Q: The target is the putative ubiquitin thioesterase otu1 from Schizosaccharomyces pombe: MSSLRLRLKYENQSAVETVEANATVGSFLDLVAAKFSLPRNSIALKFGFPPQDIPLVNSDVPLSTLVSSGQQILVLKNAATSFSTNEPAKPPIPNAATKPTFPPQTEISNPPAVSHQSKNTSQDPPYVSTPIGDIALRVMPDDNSCLFRALSKPLGFSPYELREIVANQVLSNPDIYSTAILGKPSIEYASWIRKETSWGGYIELSILSSHFGVEICSVDVKTGRVDSYNPQPATGQRTYIVYSGIHYDLAALAAVLWDTDVDVVLFDASDVTITPYVQQLASLLKNMHYYTDTASFSIRCTICGTGLVGEKDATAHALATGHTQFGEY

The starting binder is a nanobody, numbered sequentially along its chain: DVQLVESGGGLVQPGGSLRLSCAASGFTFSHYDVGWFRQAPGKEREFIGAILYGGSHTYYADSVKGRFTISRDNSKNTLYLQMNSLRPEDTAVYYCAKDRFTSYEERSPWAYDYWGQGTLVTVSS

A: All the structures and binding changes discussed here are computational predictions, not measurements.

Q: What would you expect from L52R, in the binder's CDR2?

A: Expect roughly unchanged binding. Leu52 rests against the target's Asp143 and Glu196. Arginine reaches target Pro141 and forms a salt bridge with Asp143, but it also sits beside the target's positively charged Arg149, so attraction and repulsion may cancel. The starting design remains the incumbent, the best so far.

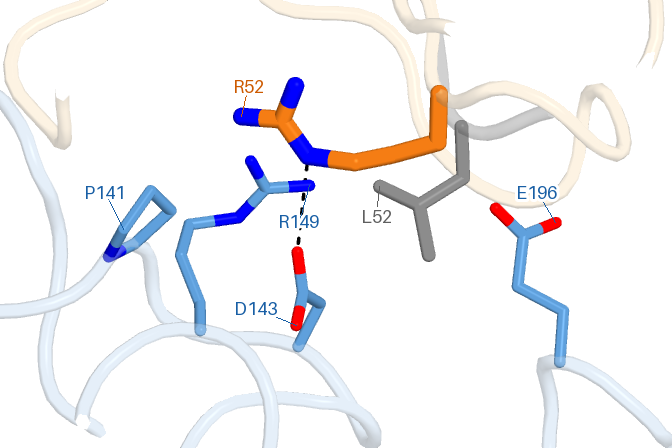
L52R, with the old side chain in gray, the new one in orange, and target Pro141, Asp143, Arg149 and Glu196 in blue. In every panel, a dashed line is a polar contact in that particular model; the text follows the consensus of the predictions, so the two can differ.

Q: Would E105N, in CDR3, make the binder lose grip?

A: Yes, its grip is predicted to loosen. Glu105 lies against target Thr260 and hydrogen-bonds to it, whereas the shorter, neutral asparagine only grazes target His116 and Gln117. The binder also shifts, and its His31 loses a hydrogen bond to target Tyr160, so the cost may extend beyond position 105. Glu105 stays.

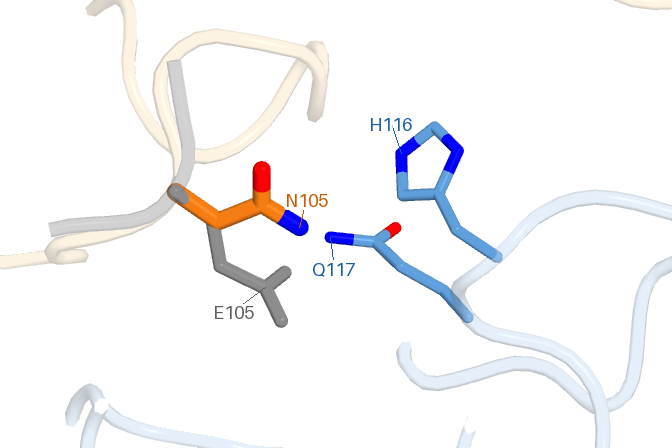
E105N near target His116 and Gln117, with the old binder overlaid on the new pose.

Q: What verdict would you give L52S, back in CDR2?

A: Very favourable; predicted binding goes up sharply. Leucine's contacts with target Asp143 and Glu196 give way to a hydrogen bond from serine to Glu196, and the binder resettles. A small hydroxyl group probably suits this charged patch better than either a greasy leucine or a long arginine. L52S enters the incumbent.

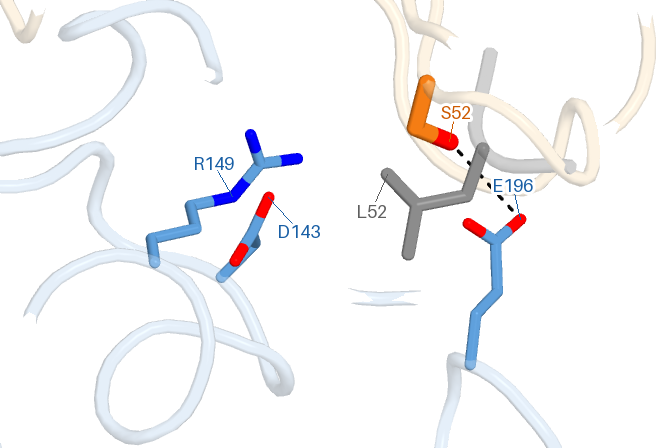
L52S among target Asp143, Arg149 and Glu196.

Q: Tell me if R100Y with E106Y, both in CDR3, compromises binding.

A: No, modelled binding is about the same. Arg100 gives up a salt bridge with target Asp261, while its replacement, in an altered pose, meets target Arg5 and Val16 and hydrogen-bonds to Arg5. Tyr106 leans on target Pro141, which glutamate only brushed. These gains may just offset the losses, and neither substitution is kept.

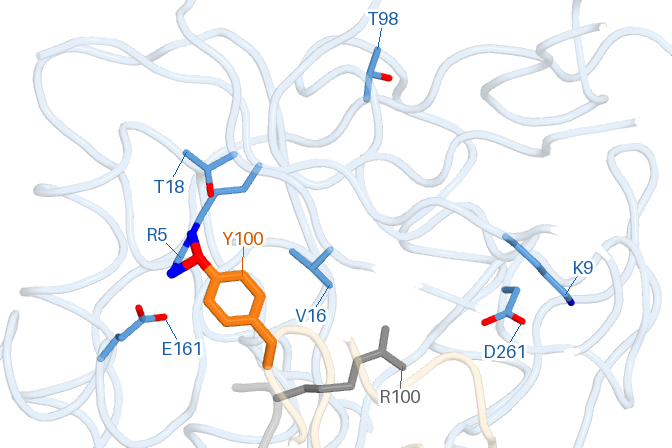
R100Y, with target residues including Arg5, Val16 and Asp261.

Q: What would you expect from Y53R, in CDR2?

A: Expect much weaker binding. Tyr53 fits against the target's Tyr160 and Glu196 and hydrogen-bonds to its Arg163. The variant cannot be placed reliably on the target, so its contacts are unknown. Plausibly, it suffers from losing the ring and bringing a positive charge toward Arg163. The incumbent keeps Tyr53.

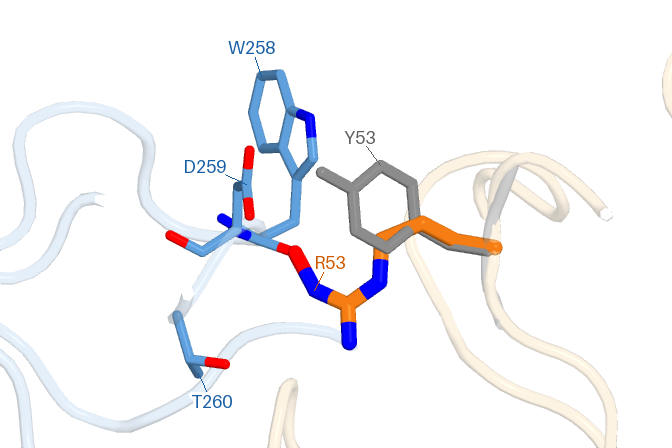
Y53R, with the old binder overlaid on the new pose and target Trp258, Asp259 and Thr260 drawn.

Q: Would a variant with H57Y in CDR2 and F101G in CDR3 lose grip?

A: No, its predicted grip tightens. His57 contacts only target Asp143; the larger tyrosine adds Asn144, Glu196 and Thr197, with a hydrogen bond to Asn144. Phe101 covers target Gly156, Phe157 and Ser158, a stretch that glycine hardly reaches, but the binder moves and its Thr102 settles against Phe157. Both substitutions join the incumbent, though this trial cannot divide the credit between them.

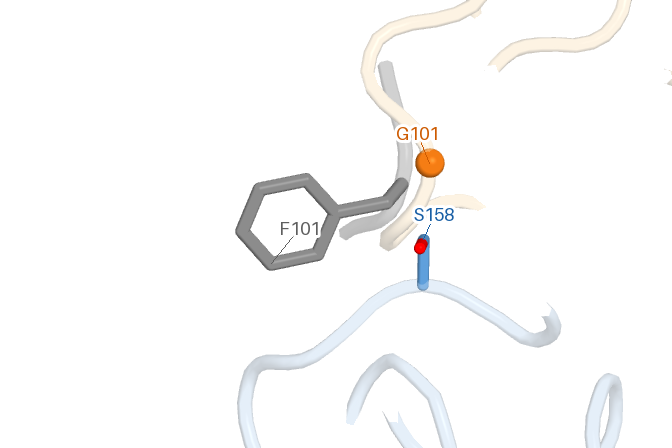
F101G near target Ser158, with the old binder overlaid on the new pose.

Q: What is your verdict on T102Q with W110H, both in CDR3?

A: Neutral; computed binding is flat. Thr102 touches target Gly156 and Phe157, while glutamine touches Ser152 and Gly156 and hydrogen-bonds to the latter's backbone. Trp110 has packing and a hydrogen bond with target His116, whereas histidine merely skims target Asp261. The binder's Glu105 also loses its hydrogen bond to target Thr260, suggesting that this bond alone does not explain E105N. The incumbent stands.

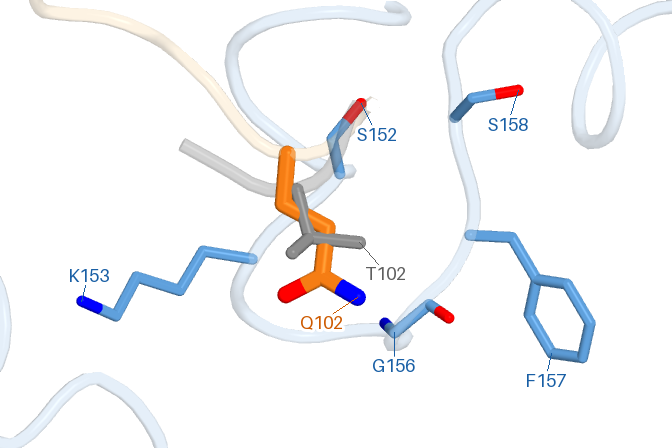
T102Q beside target Ser152, Lys153, Gly156, Phe157 and Ser158.

Q: Tell me if G55D in CDR2, together with G101F in CDR3, compromises binding.

A: Yes, predicted binding is badly compromised. The backbone of Gly55 hydrogen-bonds to target Glu196; aspartate loses that bond, perhaps because the two acids repel. The restored Phe101 presses on target Ser158 and Pro159, which glycine scarcely touched. The binder shifts, losing the hydrogen bonds from its His31 to target Tyr160 and its Tyr57 to target Asn144. Either substitution could be responsible, and both are dropped.

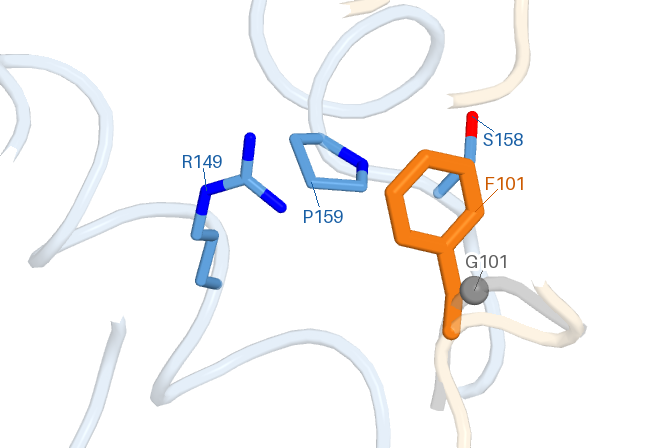
G101F near target Arg149, Ser158 and Pro159, with the old binder overlaid on the new pose.

Q: What would you expect from G55H in CDR2 plus W110Q in CDR3?

A: Expect little change in binding. His55 preserves the backbone hydrogen bond to target Glu196, so glycine is apparently not essential there. With the pose adjusted, Gln110 rests on target Asp261 in place of tryptophan's hold on target His116. Neither substitution is carried forward.

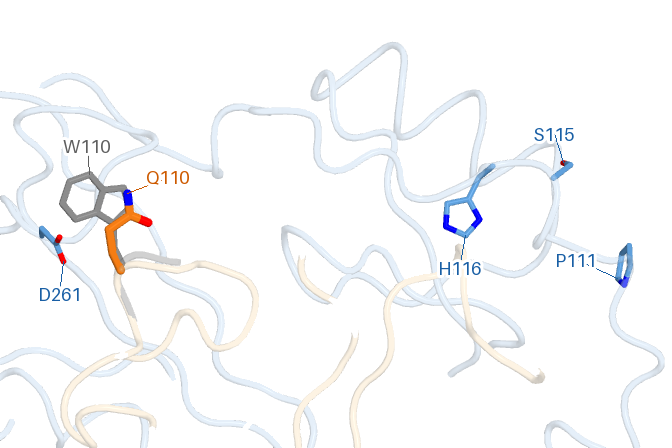
W110Q with target Pro111, Ser115, His116 and Asp261.

Q: If G101H and E106D were made in CDR3, would the binder lose grip?

A: Yes, its modelled grip loosens. Unlike glycine, His101 lies snugly against target Phe157 and Ser158 and hydrogen-bonds to the backbone of Gly156. Asp106 contacts target Pro141, as the incumbent's glutamate does. However, the binder moves, its Thr102 leaves Phe157, and its His31 and Glu105 lose their hydrogen bonds. Bulk at 101 may disturb the fit, but the shorter acid at 106 could also matter. The incumbent is unchanged.

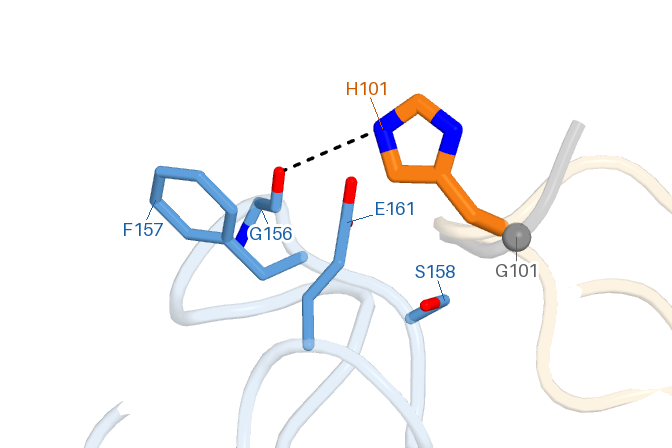
G101H beside target Gly156, Phe157, Ser158 and Glu161.

Q: What verdict would you give E106W with W110R, both in CDR3?

A: Favourable; predicted binding goes up. Trp106 keeps glutamate's contact with target Pro141, and a broad aromatic face generally suits a proline ring. In a shifted pose, Arg110 exchanges tryptophan's contacts with target His116 for a salt bridge to target Asp259 and packing against Asp261, placing a positive charge by an acidic loop. Either could contribute, and both enter the incumbent.

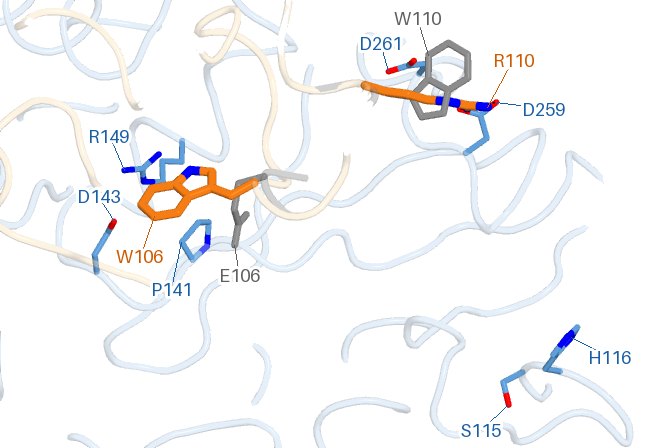
E106W and W110R, with target residues including His116, Pro141, Asp259 and Asp261.

Q: Tell me if G101T, in CDR3, compromises binding.

A: No, binding is predicted to stay about level. Threonine makes fuller contact with target Phe157 and Ser158 than glycine does, and binder Arg100 gains a salt bridge with target Asp261. Binder Thr102 loses its contact with Phe157, however, which may even things out. Gly101 stays.

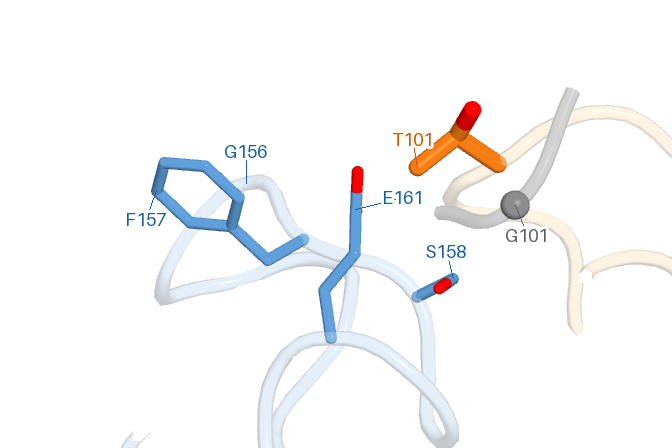
G101T beside target Gly156, Phe157, Ser158 and Glu161.

Q: What would you expect from H31I, in CDR1?

A: Expect far weaker binding. His31 sits against target Tyr160 and hydrogen-bonds to it. No trustworthy arrangement emerges for the variant, so the explanation is an inference: isoleucine offers neither a flat ring nor a side-chain hydrogen bond. His31 is retained.

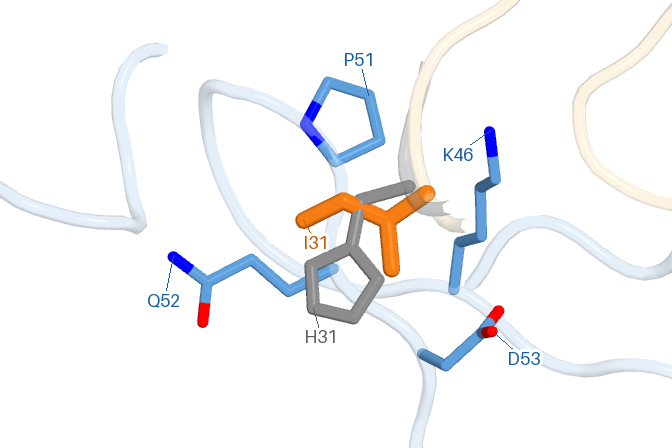
H31I, with the old binder overlaid on the new pose and target Lys46, Pro51, Gln52 and Asp53 drawn.

Q: Would R110H, in CDR3, loosen the binder's grip?

A: No, its computed grip stays much the same. Histidine loses arginine's salt bridge with target Asp259 and only grazes Asp261, so that bridge seems dispensable. This hints that Trp106 mattered more in the earlier pair, although E106W is never tried alone. The incumbent keeps Arg110.

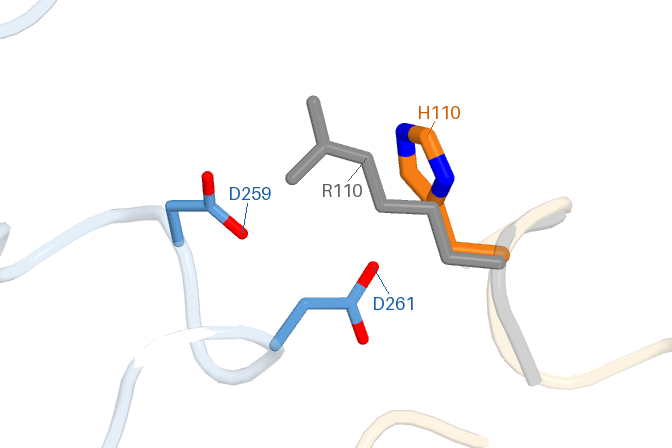
R110H near target Asp259 and Asp261.

Q: Which design comes out best overall?

A: The incumbent carrying L52S, H57Y, F101G, E106W and W110R, which is predicted to bind far better than the start and has a confidently modelled interface.

Its sequence is: DVQLVESGGGLVQPGGSLRLSCAASGFTFSHYDVGWFRQAPGKEREFIGAISYGGSYTYYADSVKGRFTISRDNSKNTLYLQMNSLRPEDTAVYYCAKDRGTSYEWRSPRAYDYWGQGTLVTVSS

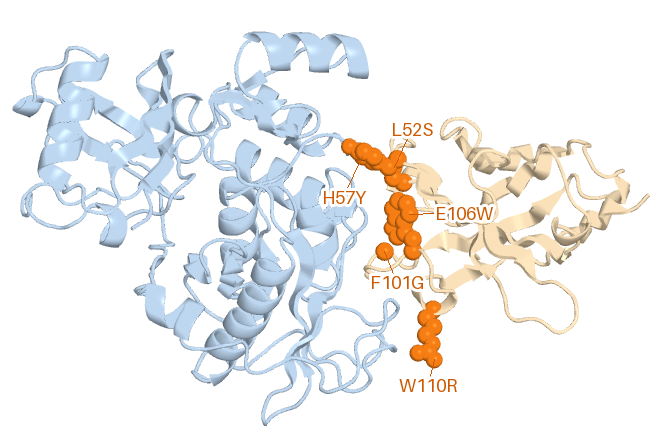
The whole final complex, with the target in pale blue, the binder in pale orange, and side chains that differ from the start as orange spheres.

Q: What does this target want from a binder?

A: The predictions favour a CDR2 that surrounds target Glu196 with hydrogen bonds, from Ser52, Ser56 and the backbone of residues 54 to 56. A small polar side chain at 52 gives the clearest single gain. They also favour hydrogen-bonding rings: binder His31 and Tyr53 against target Tyr160, and probably Tyr57 by target Asn144. Binder Asp33 pairs with target Arg149, and binder Tyr104 lies among target Arg138, Met140, Lys153, Leu250 and Thr260, though neither position is varied.

In CDR3, the predictions lean toward glycine or threonine at 101, glutamate over asparagine at 105, and possibly tryptophan at 106 against target Pro141, while 110 tolerates several side chains. They argue against isoleucine at 31 and arginine at 53. Less certainly, since the evidence comes from paired substitutions, they also disfavour an acid at 55 and a bulky ring at 101.